# An Fv against asparagine synthetase: a review of the interface

The target is asparagine synthetase from Gammaproteobacteria; the sequence used may be one domain of it.

Target sequence: MSRVHYFLIPFLIQLAACQTLGEHTRAESLENILRSYEASIRWTSGQQAYNFLPPDHKDKEYKPVSKNIRVTHYEVVQGPTMLGEDKAIQTAVIQYVLQDSQILKEIIDKQEWRYDEEGEVWHLYSPVPTFN

Starting Fv, numbered sequentially along each chain: VH: QVQLQQSGADLVRPGASVKLSCTASGFTFDDLLLHWVKQRPEQGLEWIGRIVPDLGITKYAPKFQDKATLTADTSSNTAYLQLSSLTSEDTAVYYCGRLPGDPSWGQGTTLTVSS VL: DIVMTQSQKLMSTSVGDRVSITCKASQIIDDKVAWYQQKPGQSPKPLIYLASYRHTGVPDRFTGSGSGTDFTLTINNVQSDDLADYFCLQWGIPPVTFGAGTKLELK

Computed backbone of the complex, before any changes:
């Protein structure tokens, strides 16, 4: 029965390689989406950050961003940390100014990200920060 | 009115450790970074590090990673700077504060390390 | 680490003058540059942040400018109360680094 053993060995190697490549691609997808999220916070004052929410959350959680707000700093202070294969957490510091008063403000953004297997995309499951 | 009140001046011997405090009044340590800065009379200002008080997340300047420990107790609205293995190089004024932002820095704590 | 260089350690001026204090970064940096004022026995006080934004309560005779590597604090119509040490700093790229300071004094 050595033939059965040889067929199983190549098949198991291929499965392990596919799983390893999937995990690597998922981690790269996370890095890419976190970079895009940072850009949405920094350059749109969070207006485009709502595009990262799950589709069924976007309309319910949307809040217009005031033109009086300018985001000036985004810094990851912890993470991203994978929790299993499909969840990640990250903490960022966001600084912004109220343009009419030139007051500098700061908030801590505690982010939760979840991987959508069907869509092969990460979504934001924590609130988009509001700047007031 | 948000203010930071720092602990009083301290005189310590080389080799000892010291724990300096910084207490918030008029606010809680939510959603902010708190920074610690060292100032020596002729050598200017040096950033020690920062802490997110409610999460305990820290970042240190490389030269202070083995010297300083930042902690916070949100129930007392107090942050701490612990300095270990003190030498004369640690004689300085130590400030806590936002960088930049309000509230401005506390009044400073003078530490003297003398044999 | 980013070195912030204030080439003038001491500047002498007269009341009513215009003074420019310079700060040069060792590499191109974002606008996360601030200016602080310190008088003897006092903690540093913020003047300018984001290169050009005036902190609340700071008189408009203090202006900040610059980009890239070259940043300037300008004091118009110098008052006797403006005699102090002035530091630049950057907080955009850790670690936070400070200029050595420029002392402003009367002639």

Every structure and every binding outcome described here was computed; nothing was measured in a laboratory.

## CDR-H1 and the end of CDR-L2

Trial 1 made two substitutions in the starting design, VH D31M and VL T56L. Predicted binding was reduced, so the starting design remained the template. VH D31 sits in CDR-H1, where it had packed against target I107. The methionine lost that contact and made only slight contact with target E106. VL T56, at the end of CDR-L2, had grazed target I103, and its leucine replacement found no lasting partner. Methionine is hydrophobic and flexible, yet here it gained no hydrophobic contact to make up for the one lost. The two changes came together, so neither can be blamed alone.

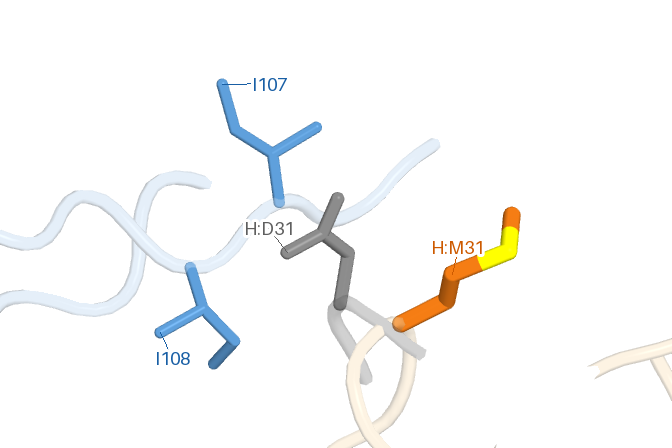
VH D31M beside target I107 and I108, with the old side chain in gray, the new one in orange and the target's residues in blue. Throughout, dashed lines are the polar contacts of just the one model drawn; only those that persist from model to model count as bonds in the text.

## CDR-L1 against the T72–H73 strand

Trial 2 made one substitution, VL K32L. Predicted binding was greatly reduced, and the template did not change. K32 lies in CDR-L1. Its side chain had hydrogen-bonded to the backbone of target T72 and packed against H73, although it also sat near the like-charged R42. With leucine there, the model no longer settled on a reliable placement against the target. The likely reason is polarity: leucine cannot form the hydrogen bond that lysine made. Relief from the nearby positive charge evidently did not compensate. Because this was a single change, the predicted loss belongs to it.

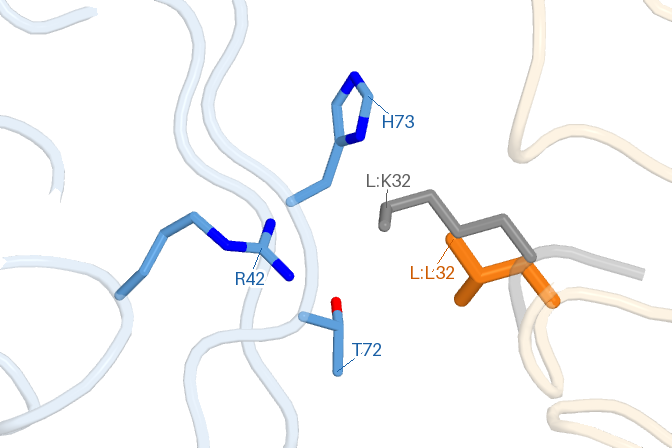
VL K32L beside target R42, T72 and H73.

Trial 3 moved one residue along the same loop with VL D31E. Predicted binding improved, and this design became the new template. The aspartate had only skimmed target R70, whereas the glutamate formed a salt bridge with it. Both side chains are negatively charged, but glutamate is one carbon longer, and that extra reach probably let it engage the arginine. This too was a single change, so the predicted gain can be assigned to it.

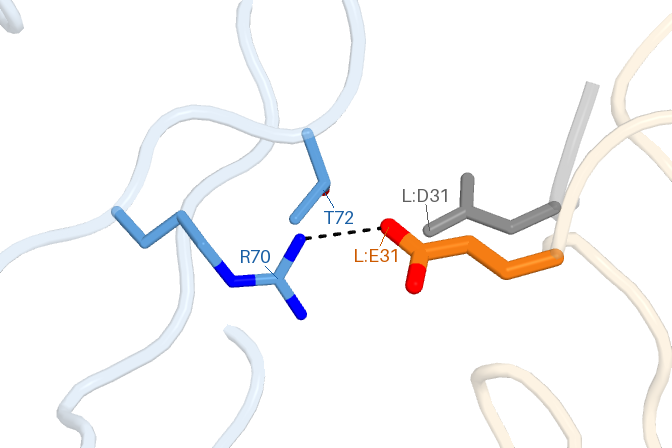
VL D31E beside target R70 and T72.

## CDR-L1 together with CDR-H3

Trial 4 combined VH G101E, VL K32L and VL G92K. The outcome was a large drop in predicted binding, and the template from trial 3 stood. In that template VL K32 hydrogen-bonded to H73 as well as to the backbone of T72. VH G101, in CDR-H3, had no lasting target contact, and VL G92, in CDR-L3, only brushed H73. None of the three new side chains was placed reliably. Losing the lysine's hydrogen bonds is probably enough to account for this, since K32L had done similar damage alone in trial 2. The trial therefore says little about G101E or G92K.

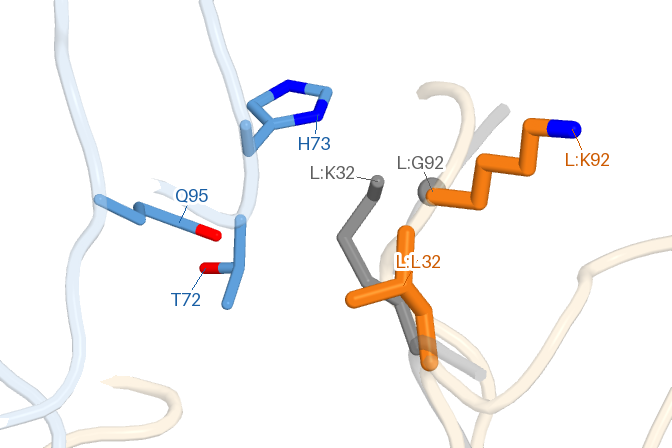
VL K32L and VL G92K beside target T72, H73 and Q95.

Trial 5 paired VH P100V with VL K32L. Again predicted binding fell far below that of the template, which was kept. VH P100 is in CDR-H3 and had packed on target L104; VL K32 had its hydrogen bonds to T72 and H73. Neither replacement had a dependable position in the model. The leucine again offers no polar group in place of the lysine's, which is the simplest inference. Whether valine suits position 100 cannot be read from this pair.

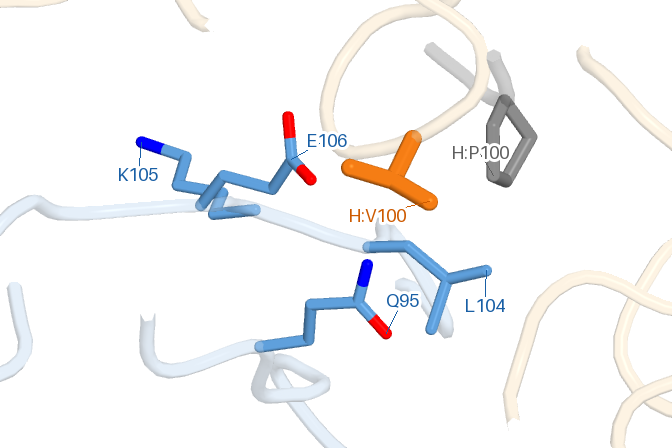
VH P100V beside target Q95, L104, K105 and E106.

## CDR-H2 and CDR-L2 across the strands

Trial 6 joined VH L55R and VL L50T. Predicted binding was greatly reduced, leaving the template in place. VH L55, in CDR-H2, had packed along target K110, and VL L50, in CDR-L2, had packed on T72. After the substitutions the model gave no trustworthy arrangement for either residue. One plausible cause is charge, because an arginine at position 55 would put a second positive group near K110. The smaller, more polar threonine at position 50 may also have contributed, and the trial does not separate them.

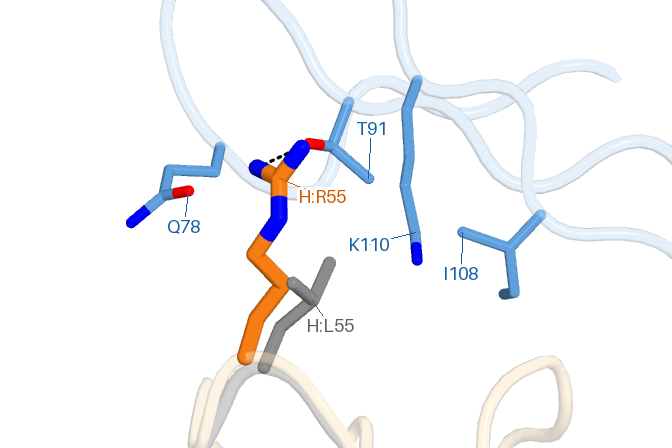
VH L55R beside target Q78, T91, I108 and K110.

Trial 7 carried three substitutions, VH V52I, VL K32L and VL Y53T. Much weaker binding was predicted, and the template was retained. This time the complex could be modelled well enough to compare contacts. In CDR-H2, I52 still packed on target I108, just as V52 had. In CDR-L1, L32 packed on T72 but lost the hydrogen bonds to T72 and H73. In CDR-L2, T53 kept its packing on Q102 but lost the hydrogen bond to R70 and the packing on V97. Elsewhere, VH L33 lost its backbone hydrogen bond to E106 and VH R98 its salt bridge with the same residue. New packing by VL Y49 on Q102 and VL W91 on L104 did not make up the difference. The common thread is probably lost polar contact, though the share owed to each substitution is unknown.

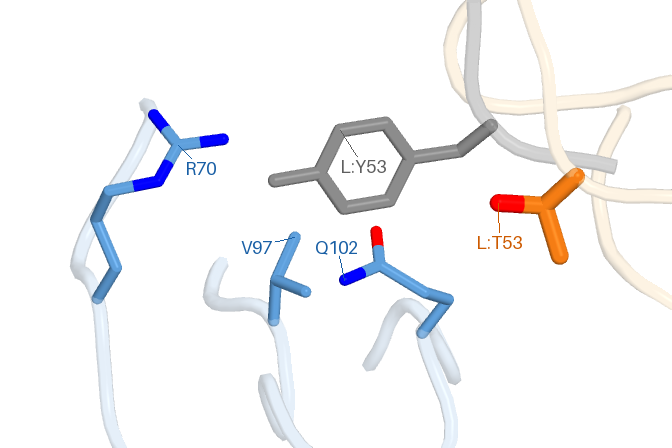
VL Y53T beside target R70, V97 and Q102.

Trial 8 changed VL Y49N and VL R54E. Predicted binding was greatly reduced, and the template stayed. Y49 is a framework residue next to CDR-L2. Its side chain had hydrogen-bonded to the backbone of target Q102 and L104 while its ring packed on L104. R54 had touched Q102 only lightly. The model could not place either new residue with confidence. Asparagine is polar but has no aromatic ring, so it probably could not replace the tyrosine's packing. The charge reversal at position 54 may have mattered as well.

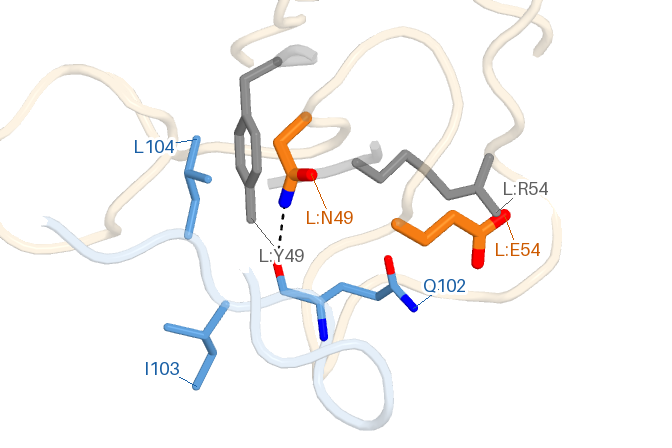
VL Y49N and VL R54E beside target Q102, I103 and L104.

Trial 9 put VL Y49R, VL Y53F and VL G92F together. Predicted binding was reduced, less severely than in trial 8, and the template was unchanged. R49 kept a hydrogen bond to the backbone of target Q102 and still packed on L104, but the bond to the L104 backbone was gone. F53 kept the packing on V97 and Q102 and lost the hydrogen bond to R70, as expected of a ring without a hydroxyl. F92 merely grazed H73, as the glycine had. VL P94 gained packing on E75. Fewer hydrogen bonds fit the poorer result, but no single change can be held responsible.

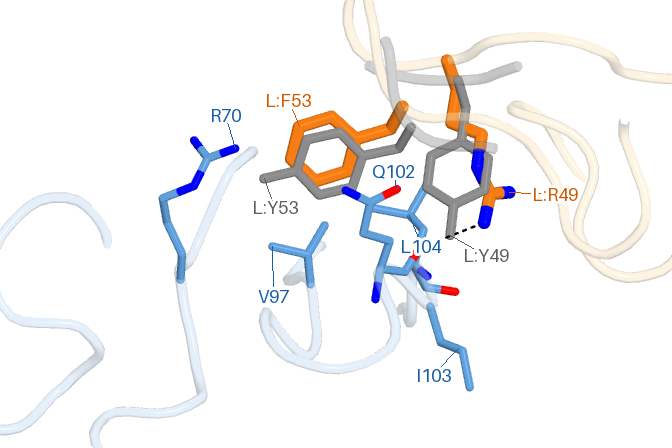
VL Y49R and VL Y53F beside target R70, V97, Q102, I103 and L104.

## CDR-H3 and the L104–E106 strand

Trial 10 combined VH L32V, VH P100V and VL G92K. Predicted binding improved, and the triple variant became the new template. V100 packed on target L104, as the proline had. V32, in CDR-H1, lost a slight contact with E106 and kept one with I108, while K92 still only brushed H73. The backbone hydrogen bond from VH L33 to E106 and the salt bridge from VH R98 to E106 both disappeared. The contacts do not explain the gain, and the three substitutions cannot be ranked against one another.

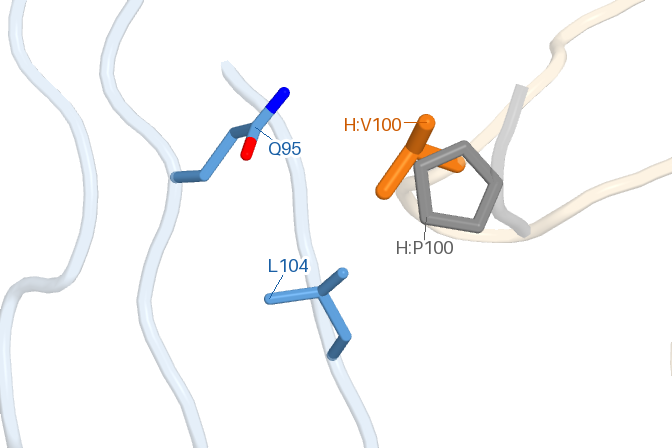
VH P100V beside target Q95 and L104.

## CDR-H2 at E75 and V77

Trial 11 made the single substitution VH R50Y. Predicted binding was essentially unchanged, so the template was kept. R50 is in CDR-H2 and had formed a salt bridge with target E75. The tyrosine gave that up and packed on V77. A hydrophobic contact by the aromatic ring may have roughly offset the lost charge pairing.

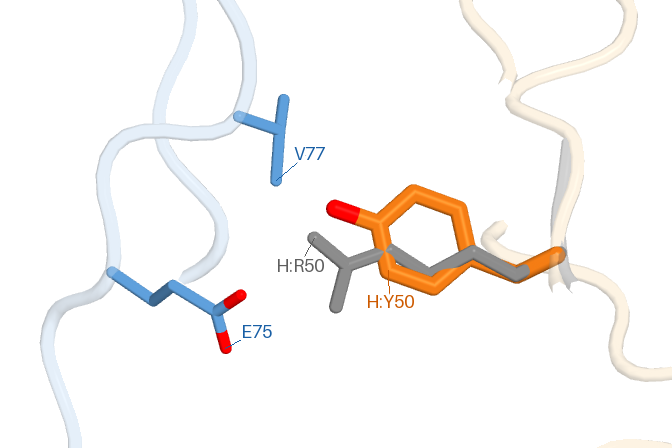
VH R50Y beside target E75 and V77.

Trial 12 made three substitutions, VH R50K, VH D102E and VL Y53A. No real change in predicted binding followed, and the template carried on. K50 kept the salt bridge with target E75, as its positive charge allows. E102, in CDR-H3, lost the backbone-to-backbone hydrogen bond that D102 had shared with L104. A53 retained only a faint contact with Q102, losing the tyrosine's hydrogen bond to R70 and its packing on V97. VH K59 gained packing on V77. Gains and losses may have balanced, but the trial cannot show which.

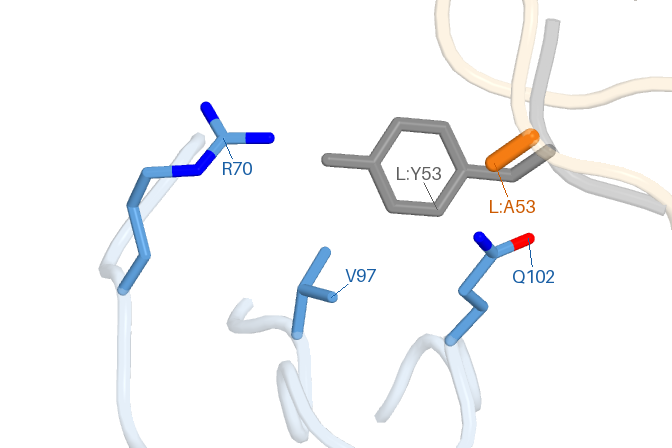
VL Y53A beside target R70, V97 and Q102.

Trial 13 introduced three aromatic residues, VH R50Y, VH V100Y and VL L50F. Predicted binding was greatly reduced, and the template was not replaced. R50 had paired with target E75, V100 had packed on L104, and VL L50 had packed on T72. None of the aromatic replacements was modelled in a dependable position. R50Y alone had been tolerated in this same template, so suspicion falls on the added bulk of V100Y or L50F, or on the combination.

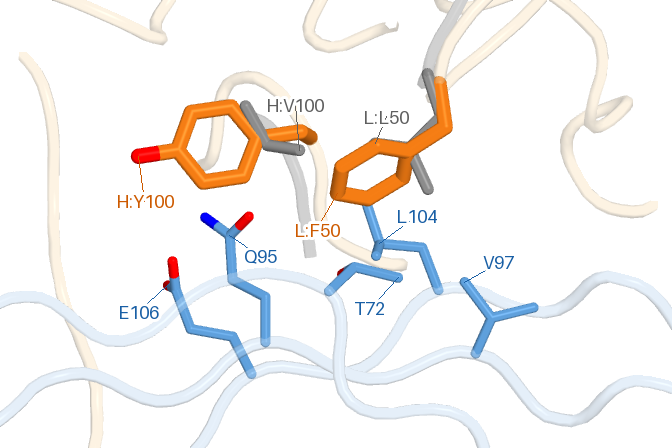
VH V100Y and VL L50F beside target T72, Q95, V97, L104 and E106.

Trial 14 paired VH F29L with VH R50K. Predicted binding improved, and this design became the new template. K50 kept the salt bridge with target E75 that R50 had made. Position 29, in CDR-H1, had no lasting target contact before or after. The contacts listed for the two residues therefore do not explain the gain, and credit cannot be divided between them.

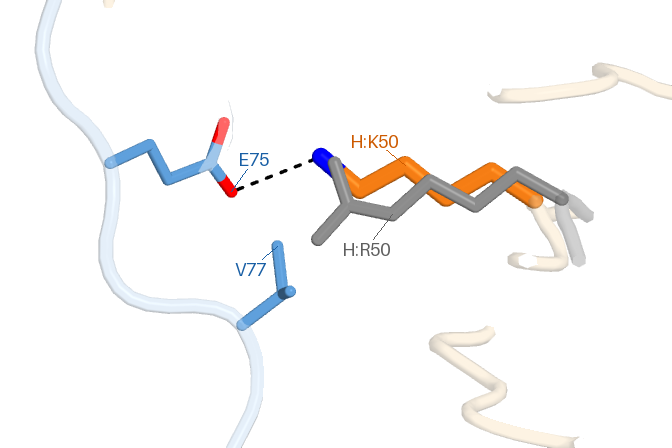
VH R50K beside target E75 and V77.

## CDR-H3 and CDR-H1 at the strand edge

Trial 15 substituted VH G101E alone. Predicted binding was about the same, and the template stayed. Unlike the glycine, the glutamate packed on target K105 and hydrogen-bonded to the backbone of E106. Meanwhile VH V100 lost its own packing on K105. The new contacts may simply have been offset by that loss.

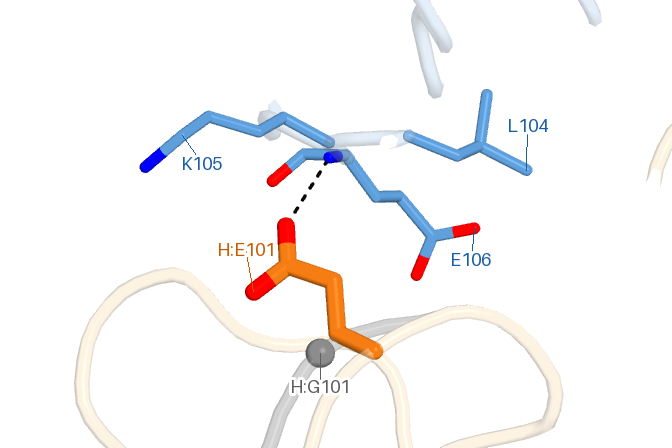
VH G101E beside target L104, K105 and E106.

Trial 16 combined VH D31N and VL Y53T. Predicted binding was reduced, and the template held. In this template VH D31 formed a salt bridge with target K110; the asparagine, being uncharged, managed only a hydrogen bond. T53 kept packing on Q102 but lost the hydrogen bond to R70 and the packing on V97. VH V100 also lost packing on K105 and E106, and VL L50 lost packing on L104. Weaker charge pairing may have contributed, but the pair leaves the cause open.

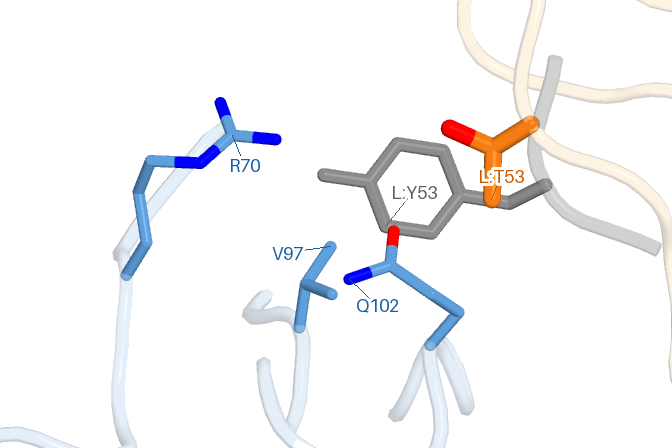
VL Y53T beside target R70, V97 and Q102.

## The best design

The best design overall was the one from trial 14. Against the starting Fv it carries VH F29L/L32V/R50K/P100V and VL D31E/G92K, and its predicted binding is greatly improved.

Final Fv: VH: QVQLQQSGADLVRPGASVKLSCTASGFTLDDVLLHWVKQRPEQGLEWIGKIVPDLGITKYAPKFQDKATLTADTSSNTAYLQLSSLTSEDTAVYYCGRLVGDPSWGQGTTLTVSS VL: DIVMTQSQKLMSTSVGDRVSITCKASQIIDEKVAWYQQKPGQSPKPLIYLASYRHTGVPDRFTGSGSGTDFTLTINNVQSDDLADYFCLQWKIPPVTFGAGTKLELK

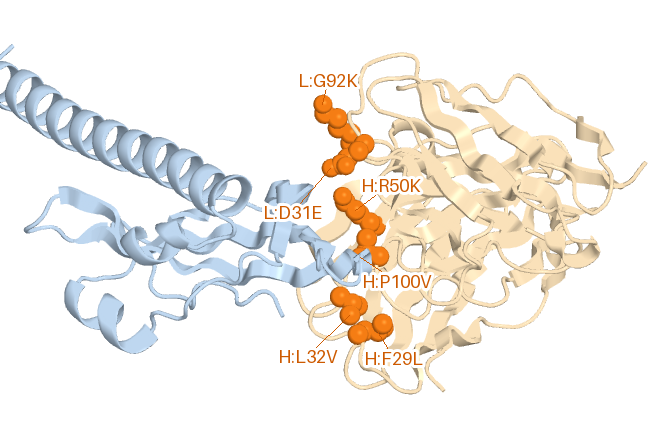
The whole final complex, with the target in pale blue, the binder in pale orange and the side chains that differ from the start as orange spheres.

## What this target wants from a binder

The predictions favor polar and charged partners on the light-chain side. VL position 32 is the clearest case: keep lysine, which hydrogen-bonds to target T72 and H73, and avoid leucine, which did badly alone and in every combination. VL position 31 favors glutamate, long enough to pair with R70.

On the heavy chain, position 50 accepts lysine or arginine opposite E75, but tyrosine alone was no worse, so the charge is not essential. Aspartate at position 31 looks worth keeping near K110; both replacements accompanied losses, though never alone.

CDR-H3 position 100 appears to suit a compact hydrophobic residue against L104. Valine belongs to the best design, while tyrosine appeared only in a failed combination. Leucine at VH 55 and VL 50, and tyrosine at VL 49, are prudent to retain, although their substitutions were never isolated. Tyrosine at VL 53 makes good contacts, yet alanine was tolerated in one combination, so its importance remains uncertain.

VH L33, D54 and I57 and VL W91 also carry contacts in the final model, but none was substituted. The main things to avoid are losing polar contact at T72 and H73, adding positive charge beside K110, and crowding the center with large aromatics. The last two cautions rest on combined changes and are correspondingly tentative.